Scientist: The target is mll1393, an uncharacterized isomerase from Mesorhizobium japonicum: MQTRNYLLYDVFTTERLAGNPLAVVLDCKGLDTIAMQAIAREFNLSETVFVLPPDNPKHKNRIRIFTPDYEMPFAGHPTVGSAIALAELAGESGAGIFVLEENIGPVRCAVSRHDGAAFAEFDLAKLPEPLQLEADPQAIGAALGLAPHEIGFENHRVAFWSAGVPYVTIPVANLEAAGRIRLDNQAWSELAPRKSEWAFASPYVYCRETVNHESAFHVRMIVPGTPSYEDPATGSAAAAFAGAIMHFDAPTDGISQLWIEQGLEMGRPSRIRLELTVQGGKLASARIGGHAVKVADGKLFI

The starting binder is a nanobody: ELQLVESGGGLVQAGGSLTVSCAASGFRFNRYAMGWSRQAPGKERELVAGISSGGRTVYADTVKGRFTISRDNAKNTLYLQMNSLKPEDTAMYYCARDNWGRHDFPQFDYWGQGTQVTVSG

Co-folded model of the target and the binder:
Amino acid sequence: MQTRNYLLYDVFTTERLAGNPLAVVLDCKGLDTIAMQAIAREFNLSETVFVLPPDNPKHKNRIRIFTPDYEMPFAGHPTVGSAIALAELAGESGAGIFVLEENIGPVRCAVSRHDGAAFAEFDLAKLPEPLQLEADPQAIGAALGLAPHEIGFENHRVAFWSAGVPYVTIPVANLEAAGRIRLDNQAWSELAPRKSEWAFASPYVYCRETVNHESAFHVRMIVPGTPSYEDPATGSAAAAFAGAIMHFDAPTDGISQLWIEQGLEMGRPSRIRLELTVQGGKLASARIGGHAVKVADGKLFI
Amino acid sequence: ELQLVESGGGLVQAGGSLTVSCAASGFRFNRYAMGWSRQAPGKERELVAGISSGGRTVYADTVKGRFTISRDNAKNTLYLQMNSLKPEDTAMYYCARDNWGRHDFPQFDYWGQGTQVTVSG
């Protein structure tokens, strides 16, 4: 009988039973890809991480990231959650920097304590860039079940941004409008730009009104489908959204740290920290970060 | 309502050729990735070929160089040209459509009834 220990963390949260859940399977040398995929399907979470020895001995670990259906080269909340989980497992409670090897390449992670809880962040490998939006912004709002006057606030308009994964960034008037959105798959499929040759970009809805006074924005991200899926916390979308913030809010030179709240409507409150470094009115660098908290651990009998 | 109707299956000698087709209705065909899957008796359904809305194609390793997927958006029709057929290609062949463009790779969640292809010899 072979066993593997695993950890369950909730990521982008200081509170258990919130945020984006992550399974972290330890000591995965000797597991093949078929086994990892089967274990990820068993957990049936957004992602499951498999911890391996690093190829470079100066690196912390290698990790492999699986959805229930396929392996990913990189993902935001698995990186944050793994960095925190591995640091805590090693008894490392102070500030530290280490590298996780991911299929996309090495990822430099900073782990620390922030507001009395474990926090991790990483630099964006690619800064957000604007993409051409062909769709009528009012038709996009209608696909969400919103009236034309509910789309936009201040100078913010519907846009299309990518820092690797593209999102349609959709400003809405307030929390009440954000709370009423319902994705019409048919309407969205006819209007949406593509994120790839295979898939449509997902809507990323945001407003300036927030539930938590410390948040800069309230957001929702819904993946089309039957059934549709609302993600509790979406690091790649926050990365793309940095482009919209730079374009419409034009923060002054220096370092800005913004908390983005997500997942409140679907019942898993989450907070993503976006750090922007602005030089000469341009985005010089950015970081995605957040807290994570251990929820459970156990053994897999495999 | 969404309908995918396969046709053109039959019995073929090893080394022969066959084209199967799929008539699609009830959705805007040109907006979706489409594909072919197959299932042999006692085996799991497997991807054979996929074609994106823009015409980029992918193939299973077992059929590369022998099979060609194509689409005619004016006729709402998907095709699979199968050449150099082998007994191992014997299966029920299913036309497939993606799930509202959810997946950033060729994965299909809606299938037709299938058309049987049998390769003898």
């Amino acid at each position: 009988m072979q066993t593997r220990n695993y950890l369950l963390y909730d990521v982008f949260t200081t509170e258990r039973l919130a945020g984006n859940p992550l399974a972290v399977v330890l000591d995965c040398k000797g597991l093949d890809t078929i086994a990892m995929q089967a274990i990820a399907r068993e957990f049936n979470l957004s992602e499951t991480v498999f911890v391996l020895p690093p190829d470079n001995p100066k690196h912390k670990n290698r990790i492999r990231i699986f959805t229930p259906d396929y392996e990913m080269p990189f993902a935001g909340h698995p990186t944050v959650g793994s960095a925190i989980a591995l640091a805590e497992l090693a008894g490392e409670s102070g500030a530290g920097i280490f590298v996780l090897e991911e299929n996309i390449g090495p990822v430099r992670c900073a782990v620390s304590r922030h507001d009395g809880a474990a926090f991790a962040e990483f630099d964006l490998a690619k800064l957000p860039e604007p993409l051409q939006l062909e769709a009528d912004p009012q038709a996009i709002g209608a696909a969400l079940g919103l009236a034309p006057h509910e789309i936009g606030f201040e100078n913010h308009r519907v846009a299309f941004w990518s820092a690797g994964v593209p999102y349609v960034t959709i400003p809405v008037a307030n929390l009440e409008a954000a709370g009423r959105i319902r994705l019409d798959n048919q309407a969205w499929s006819e209007l949406a730009p593509r994120k790839s040759e295979w898939a449509f970009a997902s809507p990323y809805v945001y407003c300036r009104e927030t539930v938590n006074h410390e948040s800069a924005f309230h957001v929702r991200m819904i993946v089309p489908g039957t059934p549709s899926y609302e993600d509790p916390a979406t690091g790649s979308a926050a990365a793309a959204f940095a482009g919209a913030i730079m374009h419409f809010d034009a923060p002054t030179d220096g370092i800005s740290q913004l908390w983005i709240e997500q997942g409140l409507e679907m019942g898993r409150p989450s907070r993503i920290r976006l750090e922007l470094t602005v030089q000469g009115g341009k985005l010089a660098s950015a970081r995605i970060g957040g807290h994570a908290v251990k929820v459970a651990d156990g053994k897999l009998f495999i | 309502e969404l309908q995918l109707v396969e046709s053109g299956g039959g019995l073929v000698q090893a080394g022969g050729s066959l084209t199967v087709s799929c008539a699609a209705s009830g959705f805007r065909f040109n907006r979706y990735a489409m594909g072919w899957s197959r299932q042999a008796p006692g085996k799991e359904r497997e991807l054979v070929a996929g074609i994106s809305s823009g015409g980029r194609t992918v193939y299973a390793d077992t059929v590369k160089g022998r099979f060609t997927i194509s689409r005619d958006n004016a006729k709402n029709t998907l095709y699979l040209q199968m050449n150099s057929l082998k007994p191992e290609d014997t299966a029920m062949y299913y036309c497939a459509r993606d799930n509202w463009g959810r997946h950033d790779f060729p994965q299909f969640d809606y299938w037709g009834q299938g058309t049987q292809v049998t390769v003898s010899g």

Where do they meet?

Colleague: At a helical stretch of the target, including N185, Q186, S189 and E190, and at loops around D69, W198 and T226. The binder's CDR1 lies by S189, CDR2 meets E197 and W198, and CDR3 reaches across the site. Numbering is sequential along each chain, not an antibody scheme. All structures and outcomes here are computed predictions, untested by experiment.

Scientist: With the start as our reference, say what R28T/R56S does to the interaction.

Colleague: It is predicted to tighten it, and this variant becomes the reference. In CDR1, T28 hydrogen-bonds to target E190, which arginine only rests against. In CDR2, S56 hydrogen-bonds to target E197, which arginine hardly reaches. Short hydroxyl side chains seem better placed for these carboxylates, though neither substitution can be credited alone.

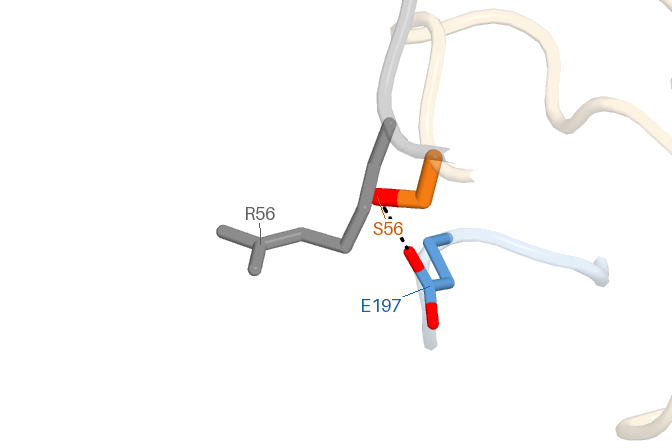
R56S beside target E197, with the old side chain gray, the new one orange and the target blue. The close-ups each come from a single predicted structure, whose polar contacts are dashed; the text counts only contacts that most of the models share.

Scientist: What is your verdict on R31N: a help, a hindrance, or neither?

Colleague: A predicted hindrance. R31 in CDR1 hydrogen-bonds to the target backbone at S189 and A192 and lies against F200. Asparagine keeps only the bond from its own backbone to target R194, probably because it is too short for the rest.

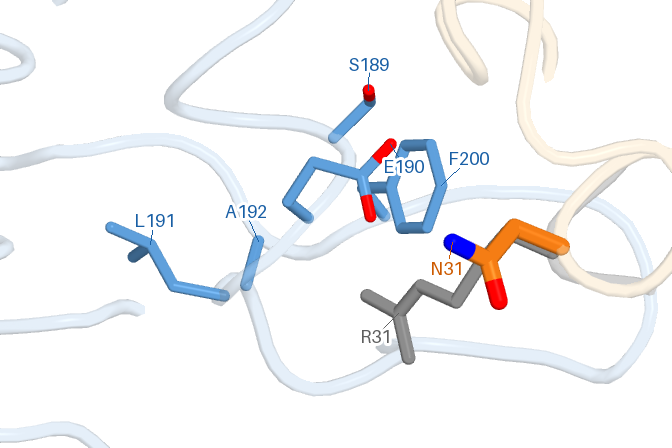
R31N with target S189, E190, L191, A192 and F200.

Scientist: Will the target be bound less tightly after R31H/S56R?

Colleague: Yes, far less tightly, by prediction. The substitutions remove the side chains that bond to the target's S189, A192 and E197. The binder cannot be placed reliably, so its new contacts are unknown.

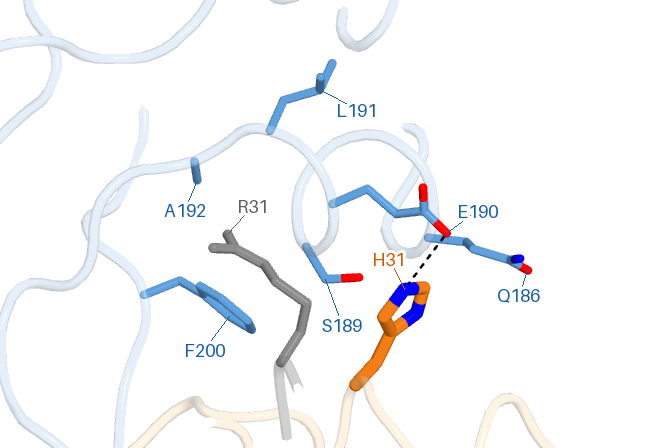
R31H with target Q186, S189, E190, A192 and F200.

Scientist: Say what W100N does to the interaction.

Colleague: It loosens the modelled interaction. W100 in CDR3 spans target N185, Q186, S189, P224 and G225 and hydrogen-bonds to T226. Asparagine instead bonds to the backbone of target F200 and P224. The pose shifts, and binder Y32 and N99 lose hydrogen bonds, suggesting that the large ring helps seat its neighbours.

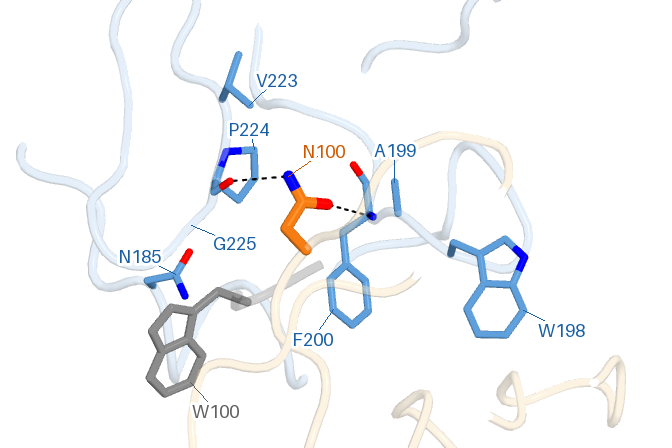
W100N with target N185, A199, F200, P224 and G225.

Scientist: Is Q107R a help, a hindrance, or neither?

Colleague: A help to predicted binding, and it joins the reference. Q107 in CDR3 only grazes target D69, whereas arginine forms a salt bridge with it. Longer reach and a positive charge plausibly suit this acidic loop residue.

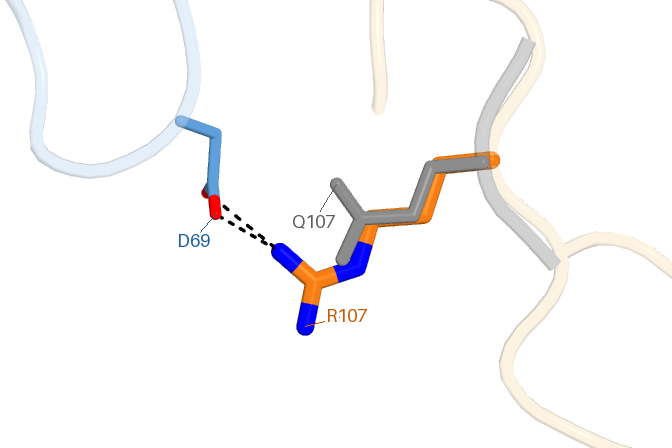
Q107R beside target D69.

Scientist: Will the target be bound less tightly after H103Y?

Colleague: No, tighter binding is predicted, so Y103 is carried forward. Either ring at this CDR3 position merely brushes target W198 and A199. Binder W100 gains contact with target S189, but the contacts at 103 don't explain the improvement.

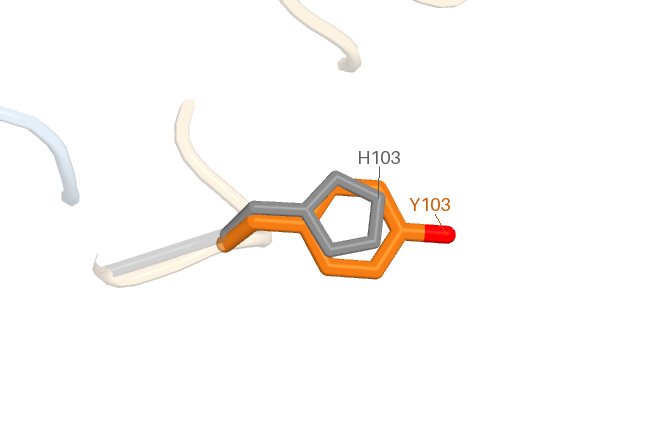
H103Y, with no target residue close enough to be drawn.

Scientist: What does W100F/G101V do to the interaction?

Colleague: It is expected to loosen it greatly. Phenylalanine touches target S189 and F200, giving up N185, Q186, G225 and the bond to T226. Valine trades glycine's backbone pairing with target F200 for a bond to K195 and contact with V223. Binder N99 and R102 also lose hydrogen bonds. A branched residue may distort this part of CDR3, but the two effects cannot be separated.

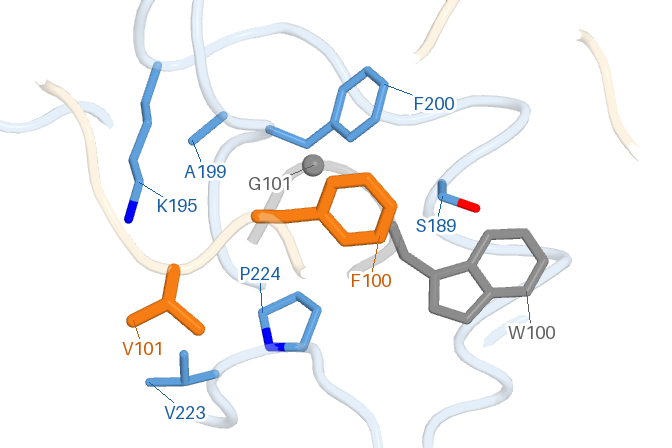
W100F/G101V with target S189, K195, F200 and V223, the old binder laid onto the new pose.

Scientist: And your verdict on W100Q?

Colleague: A hindrance, as computed. Glutamine still meets target N185 and G225, but not Q186 or S189. Target T226 loses its hydrogen bonds to both position 100 and binder Y110. A slim amide apparently cannot cover the surface that the ring does.

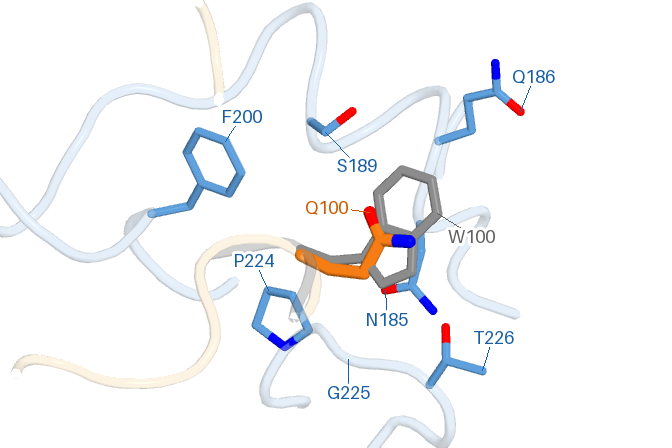
W100Q with target N185, Q186, S189, G225 and T226.

Scientist: Will the target be bound less tightly after W100K?

Colleague: Yes, the predicted loss is large. Of tryptophan's target partners, lysine retains only G225. Binder N99 loses its hold on target G225 and T226, and binder S53 its bond to R194. A flexible, charged chain seems a poor replacement for a broad aromatic face here.

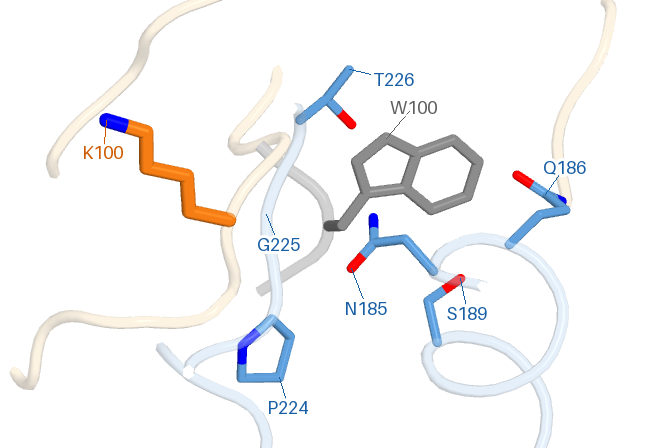
W100K with target N185, Q186, S189, G225 and T226.

Scientist: Say what V58Y/W100Y does to the interaction.

Colleague: It tightens it slightly in the prediction, and both substitutions enter the reference. Y58 in CDR2 lies against target W198, as valine does. Y100 covers target N185, Q186, G225 and T226, though without tryptophan's hydrogen bond or S189 contact. Tyrosine appears to be an adequate ring here, but the small gain could come from either position.

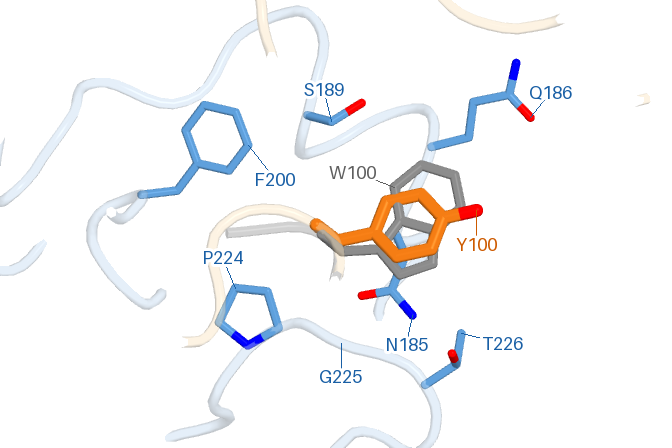
W100Y with target N185, Q186, G225 and T226.

Scientist: Does R31W help, hinder, or do neither?

Colleague: It hinders predicted binding severely. No trustworthy placement of the binder emerges, so there are no new contacts to interpret. Presumably a rigid indole cannot reproduce arginine's bonds to the target backbone at S189 and A192.

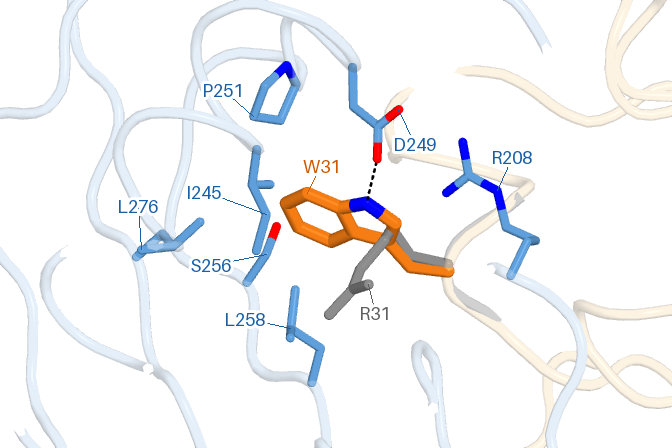
R31W with target R208, I245, D249 and L258, the old binder laid onto the new pose.

Scientist: Will the target be bound less tightly after S56N?

Colleague: No, about equally tightly, as modelled, so the reference keeps serine. Asparagine preserves the hydrogen bond to target E197 and adds some contact with it. Either small polar side chain seems sufficient.

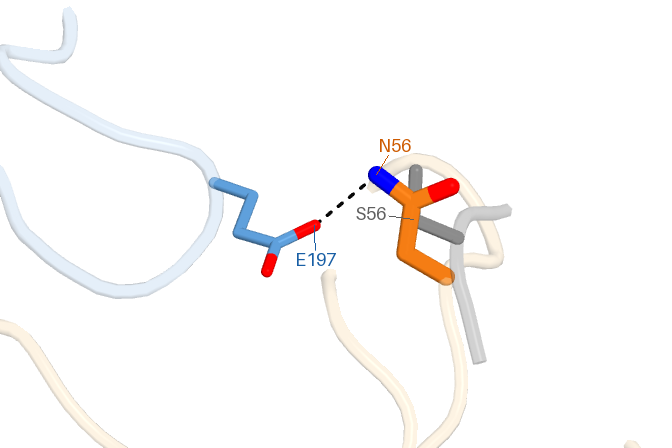
S56N beside target E197.

Scientist: What does T28Y/S56R do to the interaction?

Colleague: It probably loosens it, though the prediction is uncertain. Y28 rests against target E190 and R56 against E197, but both hydrogen bonds disappear. These longer side chains may overshoot the positions needed for bonding.

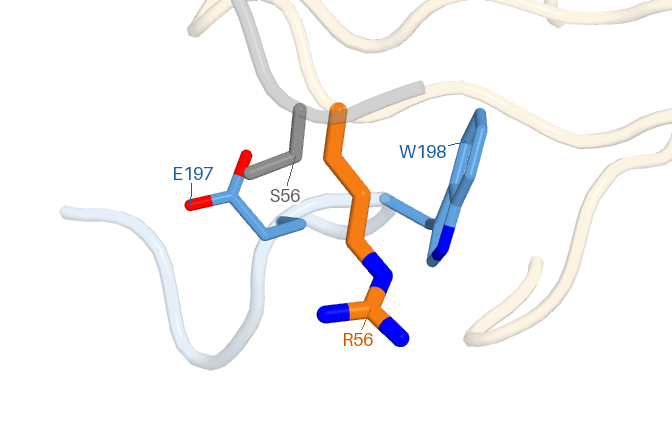
S56R with target E197 and W198.

Scientist: What is your verdict on Y100W/G101N?

Colleague: A large predicted hindrance. Tryptophan meets the same target residues as tyrosine, and N101 keeps the backbone bond to target F200 while also pressing against it. However, binder N99 loses its G225 contact and its bond to the T226 backbone, and binder Y32 loses packing against S189. Since tryptophan is tolerated beside glycine, G101N is the likelier cause, perhaps through crowding.

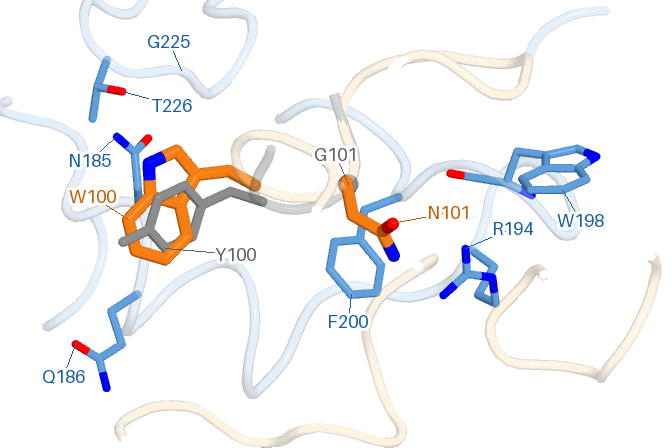
Y100W/G101N with target N185, Q186, F200, G225 and T226.

Scientist: Will the target be bound less tightly after Y100W/Y103V?

Colleague: Yes, much weaker binding is predicted. W100 exchanges target Q186 for P224, and V103 makes fuller contact with W198 than tyrosine does. Yet the pose shifts: binder R31 loses its bond to R194, Y32 its bond to S189, and N99 its contact with G225. A ring at 103 may support the shape of CDR3, although no variant isolates the valine.

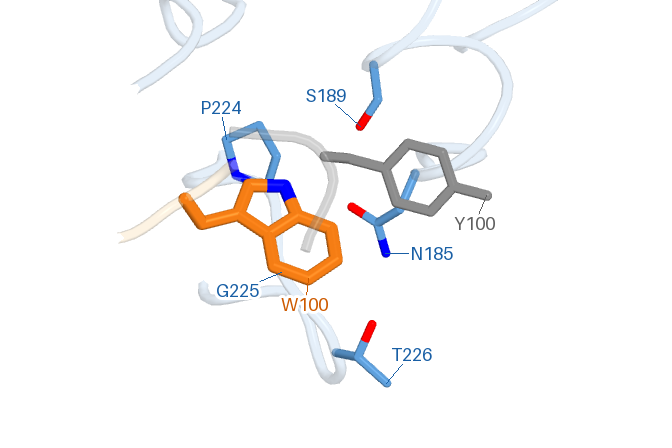
Y100W with target N185, S189, P224, G225 and T226, the old binder laid onto the new pose.

Scientist: Which variant is best overall?

Colleague: The one carrying R28T/R56S/V58Y/W100Y/H103Y/Q107R. It is predicted to bind far better than the start, with a confidently modelled interface. Its sequence is: ELQLVESGGGLVQAGGSLTVSCAASGFTFNRYAMGWSRQAPGKERELVAGISSGGSTYYADTVKGRFTISRDNAKNTLYLQMNSLKPEDTAMYYCARDNYGRYDFPRFDYWGQGTQVTVSG

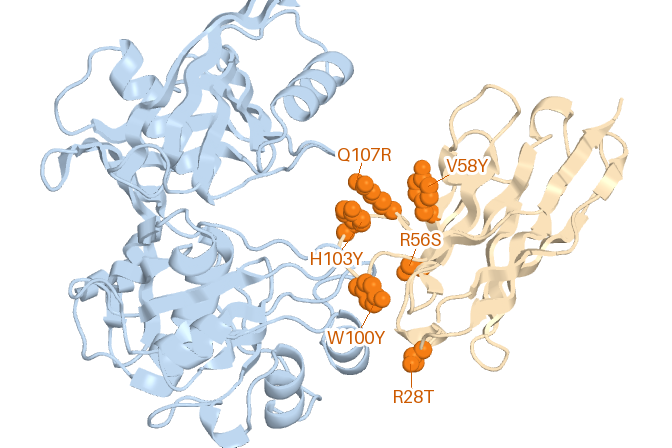
The final complex, with the target pale blue, the binder pale orange and side chains that differ from the start as orange spheres.

Scientist: So what does this target want from a binder?

Colleague: The predictions favor arginine at 31 to reach the target backbone at S189 and A192, and tyrosine or tryptophan at 100 to span the N185 helix and the T226 loop. They favor glycine at 101, paired with target F200, and tyrosine at 103, possibly for loop shape. The acidic target residues differ: D69 suits arginine at 107, while E190 and E197 appear to prefer short hydrogen-bonding partners, threonine at 28 and serine or asparagine at 56. Target W198 accepts valine or tyrosine at 58.

They argue against replacing R31 or putting an amide or lysine at 100. Less firmly, since the evidence comes from paired substitutions, they disfavor any side chain at 101, valine at 103 and long side chains at 28 and 56. The hydrogen bonds from binder Y32 and N99 also look worth preserving, as several poorer variants lose one or both even while gaining contacts elsewhere.